Engineer: The surface our binder covers is a patch of strands and loops, with hydrophobic side chains set among charged ones. It belongs to a bacterial PemK/MazF family toxin from a type II toxin-antitoxin system.

The target is: MKRGDLVTIALQGDFGKPRPALVIQSDFFDAHPSVTVLPVTSDLRDTPLFRVTVEPTATNALRKPSQVMVDKAMTIAREKVGDTFGCLGSDSMLEIERCLAVFLGIAK

The starting 75-residue minibinder, our first baseline, is: SRRLSEEELDDLYMMFDNLQFSDLPPEVAYARELERAARRFGLSEADIDAALREHLPALYAEQLRRMAEARRARQ

The two are predicted to dock like this:
């Protein structure tokens, strides 16, 4: 898995359904025992600074318009990360990175 | 009352699964999500609650757990 990949993650134990998430961890750390991701949802909200809307494409394999939750970064065990099913394009990743830098206080 | 389709149940699952990321108190988040789901599917809030309990019992139990934990933290 690589930065920009859309993966399934298992948050609610063995009985929860896998849900989509975006890998934001640098590829330099691709062997790290944990993975840092942003949750992805098709339940759209009007949240201007903390969500980035992504439309379905063939490469991202999303079935519906979705939002990346930039303010809800989480670090999970690598074994809780399921299959990669798609990836975001560079334009979407740039937008997400800008929002994340603002949220984390890295950008001015 | 009408039955939710399989796709509608998947949508309902995602709506309530996202509550783990809500900034609202769990009880408030749950109540607001019942209202949103009722509007979206043309059902009553009670029908949505019953659908969660009947068709998505693990998710429903998790919401009850979150609300119970929040109550204990206030006491």
């Amino acid at each position: 898995m690589k930065r920009g990949d859309l993966v399934t993650i298992a948050l609610q134990g063995d009985f929860g359904k896998p849900r989509p998430a975006l890998v934001i961890q640098s590829d330099f750390f691709d062997a790290h025992p944990s993975v840092t991701v942003l949750p992805v949802t098709s339940d759209l909200r009007d949240t201007p600074l903390f969500r980035v809307t992504v439309e379905p494409t063939a490469t991202n394999a999303l079935r519906k318009p979705s939002q990346v939750m930039v303010d809800k970064a989480m670090t999970i065990a690598r074994e809780k990360v399921g299959d990669t099913f798609g990836c975001l394009g560079s334009d979407s990743m740039l937008e997400i990175e800008r929002c994340l830098a603002v949220f984390l206080g890295i950008a001015k | 009352s009408r039955r939710l389709s399989e796709e509608e149940l998947d949508d309902l699952y995602m709506m309530f699964d996202n509550l783990q990321f809500s900034d609202l108190p769990p009880e408030v988040a749950y109540a607001r999500e019942l209202e949103r789901a009722a509007r979206r599917f043309g059902l009553s809030e009670a029908d949505i609650d019953a659908a969660l309990r009947e068709h998505l019992p693990a998710l429903y139990a998790e919401q009850l757990r979150r609300m119970a934990e929040a109550r204990r933290a206030r006491q």

Analyst: Every structure here, and every gain, loss or lack of change, is computed rather than measured.

Engineer: Phe21, in the binder's first helix, rests against the target's Arg19, Pro39, Met69, Lys72 and Met74, and its backbone hydrogen-bonds to Lys72. Is binding expected to weaken with asparagine in place of Phe21?

Analyst: Yes, it is expected to weaken. No reliable bound arrangement emerges. A small polar amide probably cannot fill the space the ring occupies.

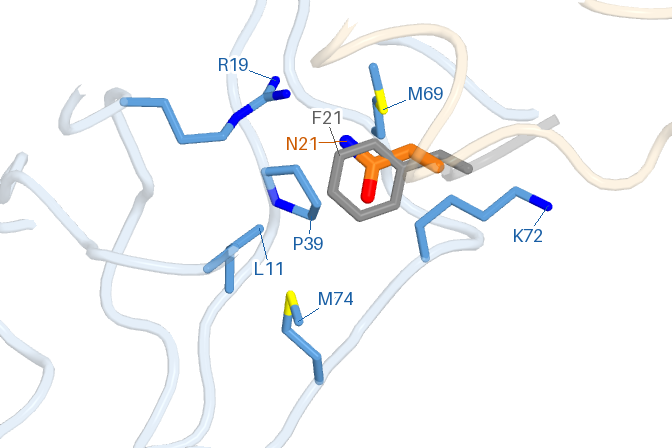
Asparagine (orange) in place of Phe21 (gray), overlaid on the baseline pose, with target residues including Pro39, Met69 and Met74 in blue. Each close-up shows one of several predicted models, with close polar atoms joined by dashes; the text counts only contacts that most of the models share.

Engineer: Nearby, the binder's Asn18 hydrogen-bonds to target Arg19 and Thr41 and touches Met69. Is binding predicted to be better with tryptophan in place of Asn18?

Analyst: No, it is predicted to be worse, and the binder's placement becomes uncertain. The bulky indole likely crowds a site suited to a compact hydrogen-bonding group.

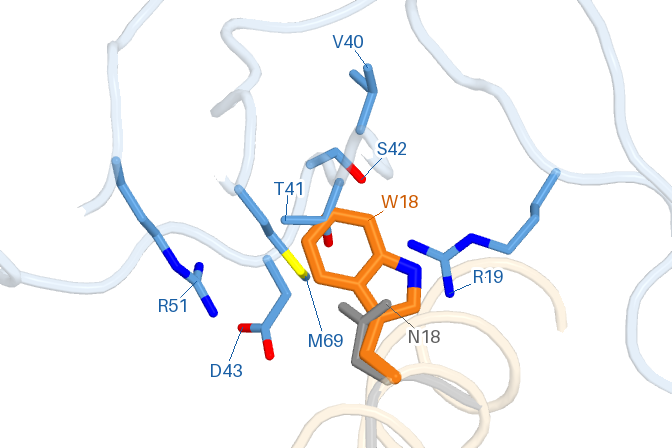
Tryptophan in place of Asn18, overlaid on the baseline pose near target Arg19, Thr41 and Met69.

Engineer: Is the expected effect on affinity positive, negative or null for tryptophan in place of Phe21, against target Pro39, Met69 and Met74?

Analyst: Negative. The modelled complex is too uncertain to interpret, but being aromatic seems insufficient here; ring size and shape probably matter too.

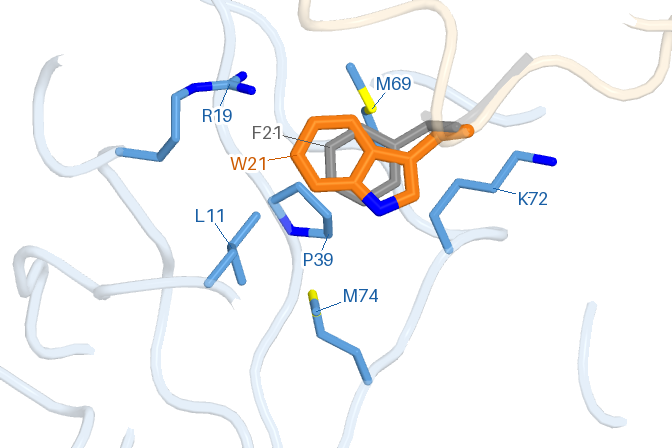
Tryptophan in place of Phe21, near target Pro39, Met69 and Met74.

Engineer: In the binder's second helix, Arg36 forms a salt bridge with target Asp43 and lies against the similarly charged Arg45. Would tyrosine in place of Arg36 improve our hit?

Analyst: Yes, an improvement is predicted, and this becomes the baseline. Tyrosine gives up the salt bridge but still lies against target Arg45, presumably keeping useful packing without the repulsion.

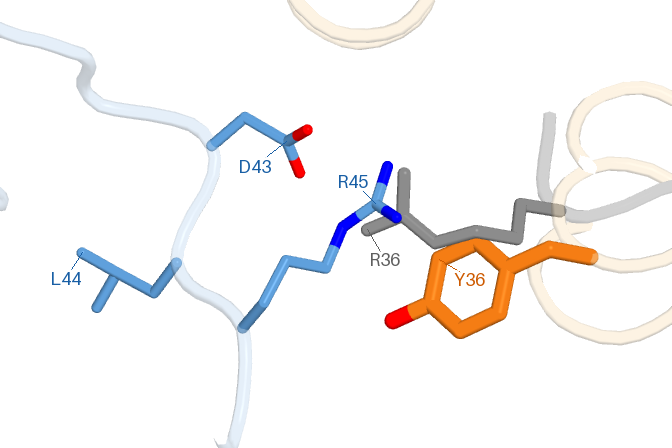
Tyrosine in place of Arg36, near target Asp43, Leu44 and Arg45.

Engineer: Glu33, on that same binder helix, forms a salt bridge with target Arg45 while sitting near the negative Asp43. Does the variant with glutamine in place of Glu33 outperform the baseline?

Analyst: No, it is predicted to underperform badly, with no dependable docking. Glutamine is similar in size but neutral, which suggests the charge matters.

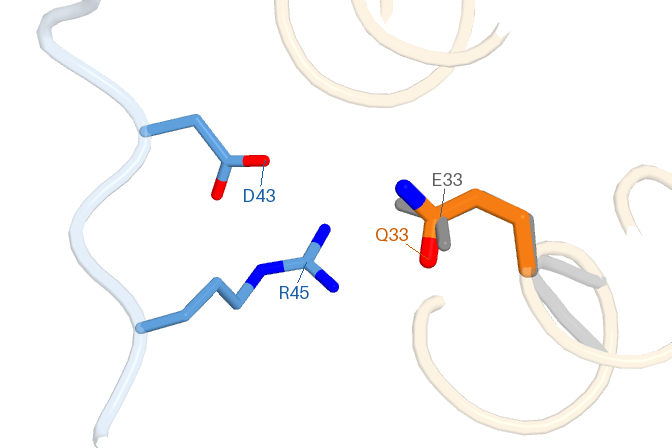
Glutamine in place of Glu33, overlaid on the baseline pose near target Asp43 and Arg45.

Engineer: In this baseline, the binder's Phe21 touches target Leu11 as well as its earlier partners. Predict which way asparagine in place of Phe21 shifts affinity now.

Analyst: Downward; predicted affinity drops sharply. The binder again lacks a clear placement, so its Tyr36 apparently cannot compensate for the missing ring.

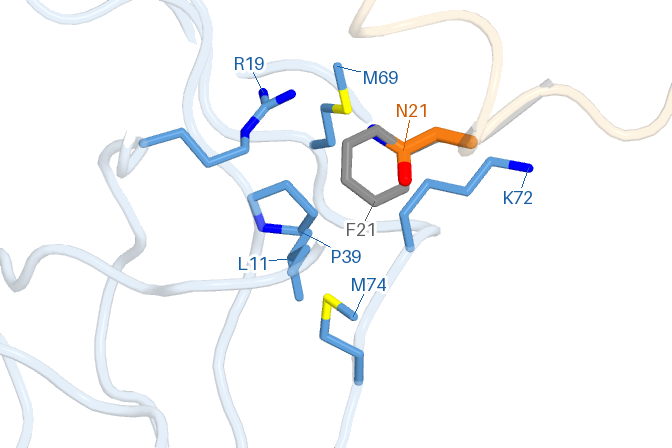
Asparagine in place of Phe21, overlaid on the baseline pose near target Leu11, Pro39 and Met69.

Engineer: Is binding expected to weaken with tyrosine in place of Glu33, the partner of target Arg45?

Analyst: Yes, it is expected to weaken greatly. The bound geometry is unresolved, but a ring seems a poor substitute for this charge pair.

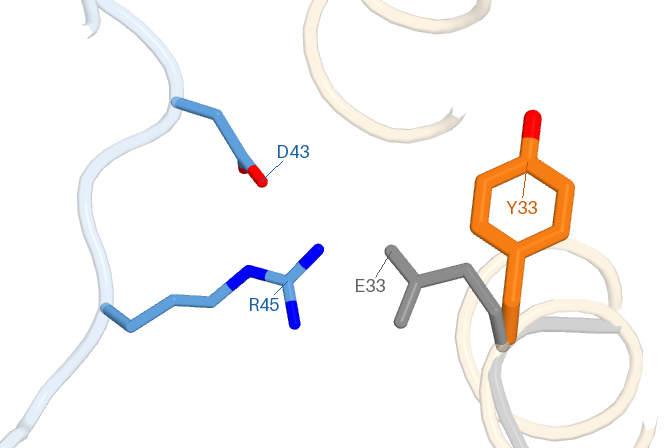
Tyrosine in place of Glu33, overlaid on the baseline pose near target Asp43 and Arg45.

Engineer: Gln20, in the binder's first helix, only grazes target Leu11, Gln12 and Arg19. Is modelled binding better with histidine in place of Gln20?

Analyst: No, it is predicted to be worse. Histidine settles against target Leu11, and the binder's Met14 gains contact with target Arg19. These added contacts don't explain the decline.

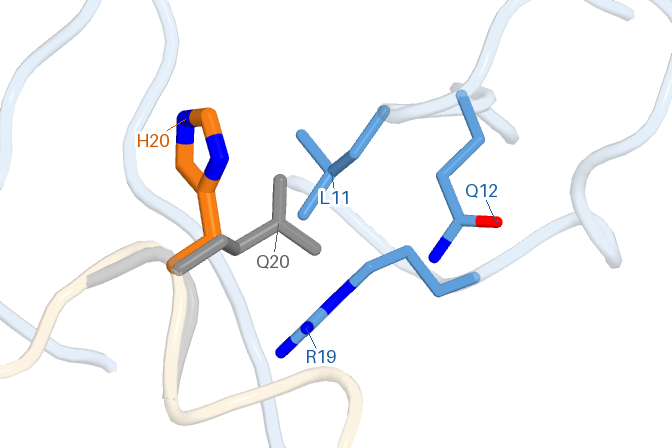
Histidine in place of Gln20, near target Leu11, Gln12 and Arg19.

Engineer: Take aspartate in place of Glu33, which pairs with target Arg45. Is the computed effect on affinity positive, negative or null?

Analyst: Strongly negative, with no trustworthy pose. Aspartate keeps the charge but is one carbon shorter, so reach probably matters as well.

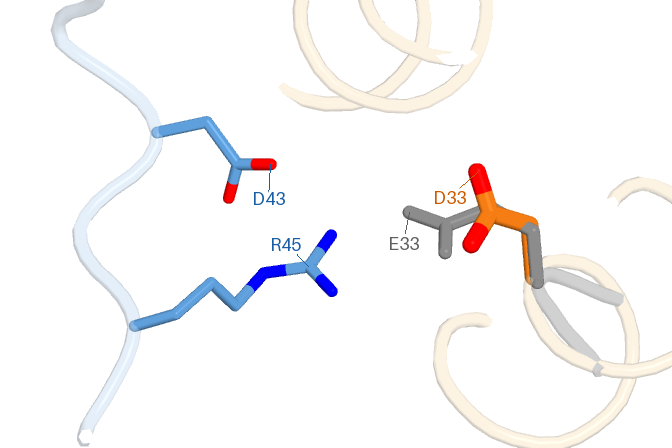
Aspartate in place of Glu33, overlaid on the baseline pose near target Asp43 and Arg45.

Engineer: The binder's Phe21 touches the target's positive Arg19 and Lys72 alongside the hydrophobic residues. Would aspartate in place of Phe21 improve our hit?

Analyst: No, a large setback is predicted, and no convincing complex forms. Losing the ring and burying a charge likely cost more than those positive neighbours repay.

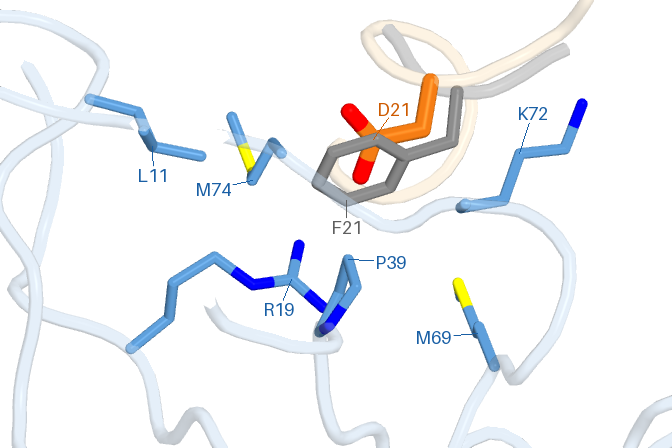
Aspartate in place of Phe21, overlaid on the baseline pose near target Arg19, Met69 and Lys72.

Engineer: Glu62, in the binder's fourth helix, just brushes target Gln12. Does the variant with phenylalanine in place of Glu62 outperform the baseline?

Analyst: Yes, it is predicted to outperform, and the replacement joins Tyr36 in the baseline. The ring leans on target Gln12, plausibly covering loop surface that glutamate leaves exposed.

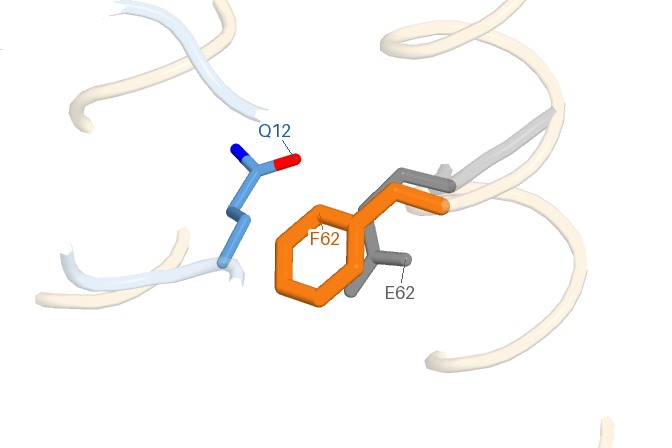
Phenylalanine in place of Glu62, near target Gln12.

Engineer: Met14, in the binder's first helix, currently rests on target Thr41. Predict the direction in which glutamate in place of Met14 shifts affinity.

Analyst: Upward; affinity is expected to rise, and this variant becomes the baseline. Glutamate hydrogen-bonds to target Thr41 and Ser42, including the Ser42 backbone, and fits against both and Asp43. A polar side chain may suit this polar edge better.

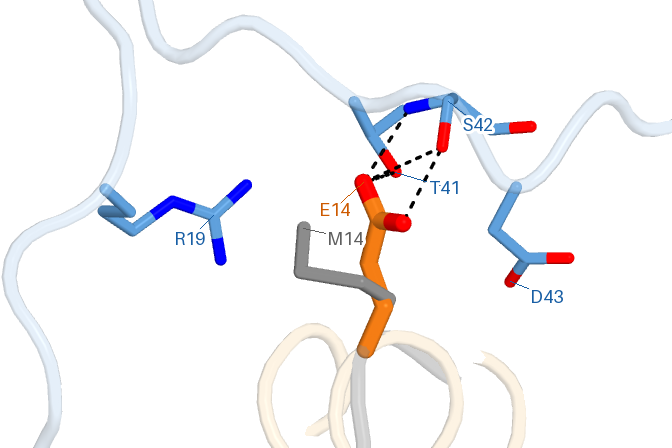
Glutamate in place of Met14, near target Thr41, Ser42 and Asp43.

Engineer: The binder's neighbouring Tyr13 lies along target Lys17 and hydrogen-bonds to its backbone. Is the variant with arginine in place of Tyr13 expected to bind less well than the baseline?

Analyst: Yes, it is expected to bind less well. Both interactions disappear and a positive charge now sits beside that lysine, which together probably explain the loss.

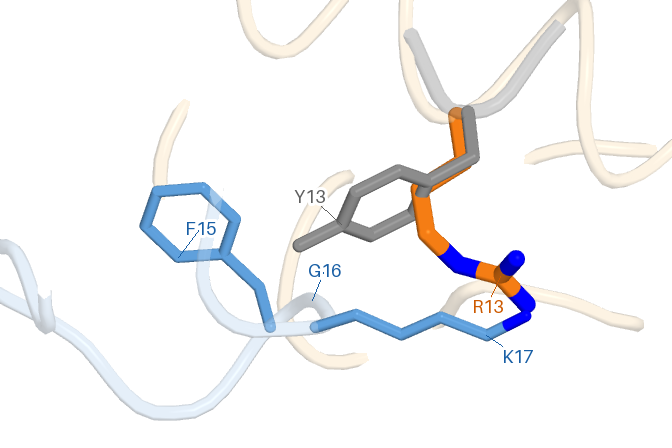
Arginine in place of Tyr13, near target Phe15, Gly16 and Lys17.

Engineer: Met15, on the same binder helix, contacts target Asp43. Is binding predicted to be better with glutamate in place of Met15?

Analyst: No, it is predicted to be worse. Glutamate still touches Asp43, and the two acids likely repel. The binder's Arg40 also loses its salt bridge to that aspartate, and its Asn18 loses contact with target Met69.

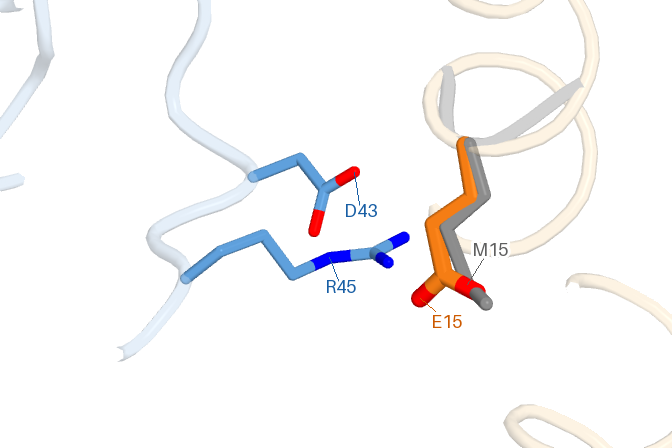
Glutamate in place of Met15, near target Asp43 and Arg45.

Engineer: Consider glutamine in place of Phe21, whose ring sits among target Leu11, Arg19, Pro39, Met69, Lys72 and Met74. Is the expected effect on affinity positive, negative or null?

Analyst: Strongly negative. Glutamine keeps the backbone hydrogen bond but packs only against target Met69 and Lys72, and the binder's Asn18 loses its Met69 contact. The ring's broad coverage appears to be what counts.

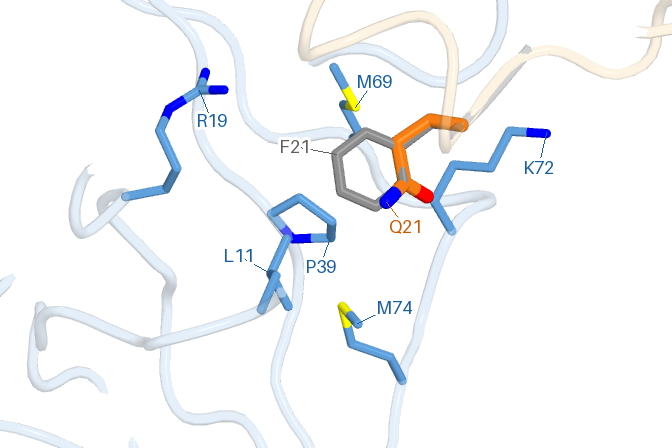
Glutamine in place of Phe21, near target Pro39, Met69 and Lys72.

Engineer: The binder's Glu14 hydrogen-bonds to target Thr41 and Ser42. Would threonine in place of Glu14 improve our hit?

Analyst: No, it's predicted to be a lateral change, so glutamate stays. Threonine only rests against target Asp43, which suggests those hydrogen bonds are dispensable and a small polar residue suffices.

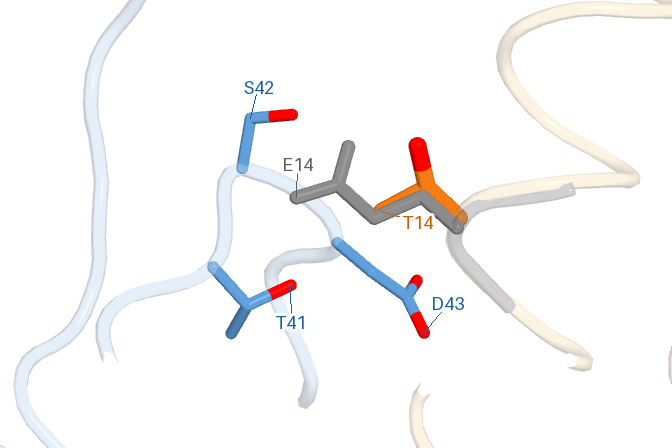
Threonine in place of Glu14, near target Thr41, Ser42 and Asp43.

Engineer: The binder's Tyr36 lies against target Arg45. Does the variant with serine in place of Tyr36 outperform the baseline?

Analyst: No, it is predicted to underperform by a wide margin. Serine makes no lasting target contact, and the binder's Ala58 loses touch with target Phe15. Tyrosine's value therefore seems to include packing, beyond being uncharged.

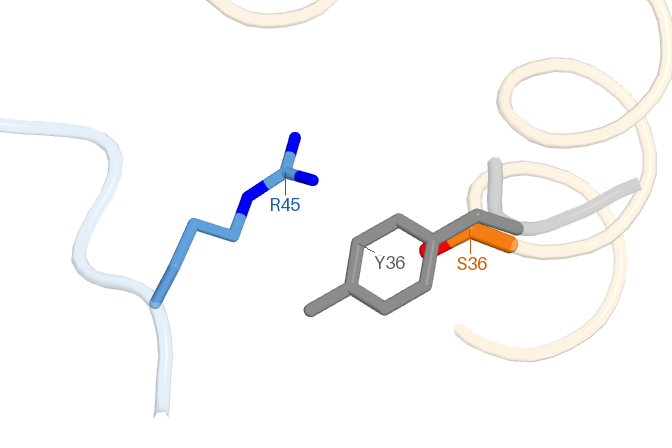
Serine in place of Tyr36, near target Arg45.

Engineer: Asp23, in a binder loop, forms a salt bridge with target Lys72, close to the negative Asp71. Predict which way glutamate in place of Asp23 shifts affinity.

Analyst: Downward; affinity is expected to drop. The local contacts persist, though the binder's Ala58 parts from target Phe15. The extra length may nudge the binder, but the cause is unclear.

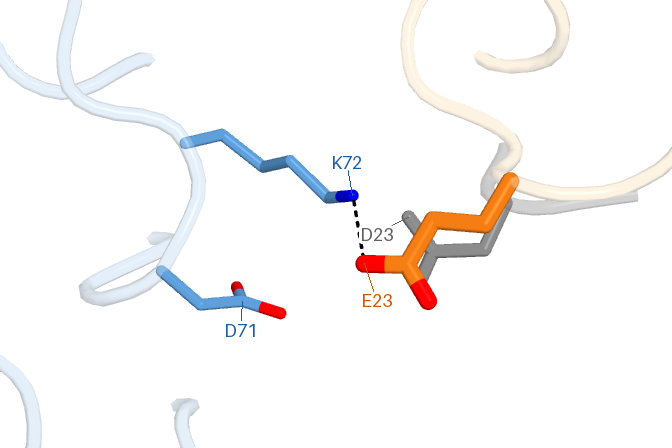
Glutamate in place of Asp23, near target Asp71 and Lys72.

Engineer: Is binding expected to weaken with tyrosine in place of Glu14, which sits against target Thr41, Ser42 and Asp43?

Analyst: Yes, it is expected to be far weaker. Tyrosine leaves those residues and touches target Lys17 instead, perhaps because it is too bulky for that edge.

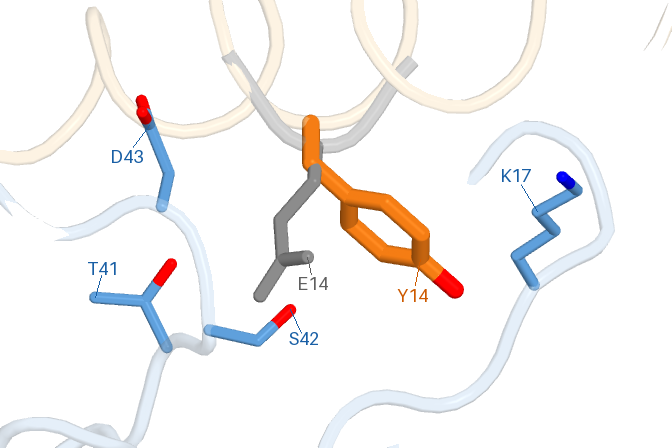
Tyrosine in place of Glu14, with target Lys17, Thr41, Ser42 and Asp43.

Engineer: Which design comes out best overall?

Analyst: The one with glutamate in place of Met14, tyrosine in place of Arg36 and phenylalanine in place of Glu62. It is predicted to bind far better than the start, with a confidently modelled interface.

Its sequence is: SRRLSEEELDDLYEMFDNLQFSDLPPEVAYARELEYAARRFGLSEADIDAALREHLPALYAFQLRRMAEARRARQ

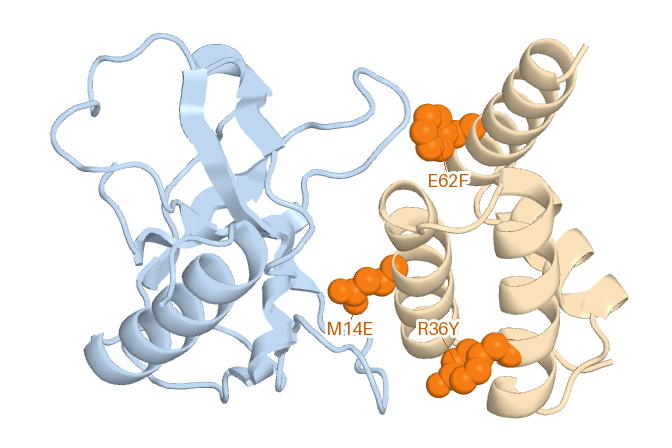
The whole final complex, with the target pale blue, the binder pale orange and side chains that differ from the start as orange spheres.

Engineer: What does this target want from a binder?

Analyst: The predictions favor phenylalanine at binder position 21, covering the patch around target Pro39, Met69 and Met74. Target Arg45 is best served by two binder residues: glutamate at 33, apparently for both charge and reach, and tyrosine at 36 for packing.

Around those anchors, they favor the binder's Asn18 for hydrogen bonds to target Arg19 and Thr41, its Tyr13 along target Lys17, its short Asp23 beside target Lys72, and its Phe62 against target Gln12. Binder position 14 accepts glutamate or threonine about equally.

They disfavor polar residues or tryptophan at binder position 21, a neutral or shortened side chain at 33, a tiny one at 36, large rings at 14 and 18, and histidine at 20. Arginine at 13 and glutamate at 15, which put like charges beside target Lys17 and Asp43, also fare poorly. Extra contacts alone do not guarantee better predicted binding; size, shape and charge all appear to matter.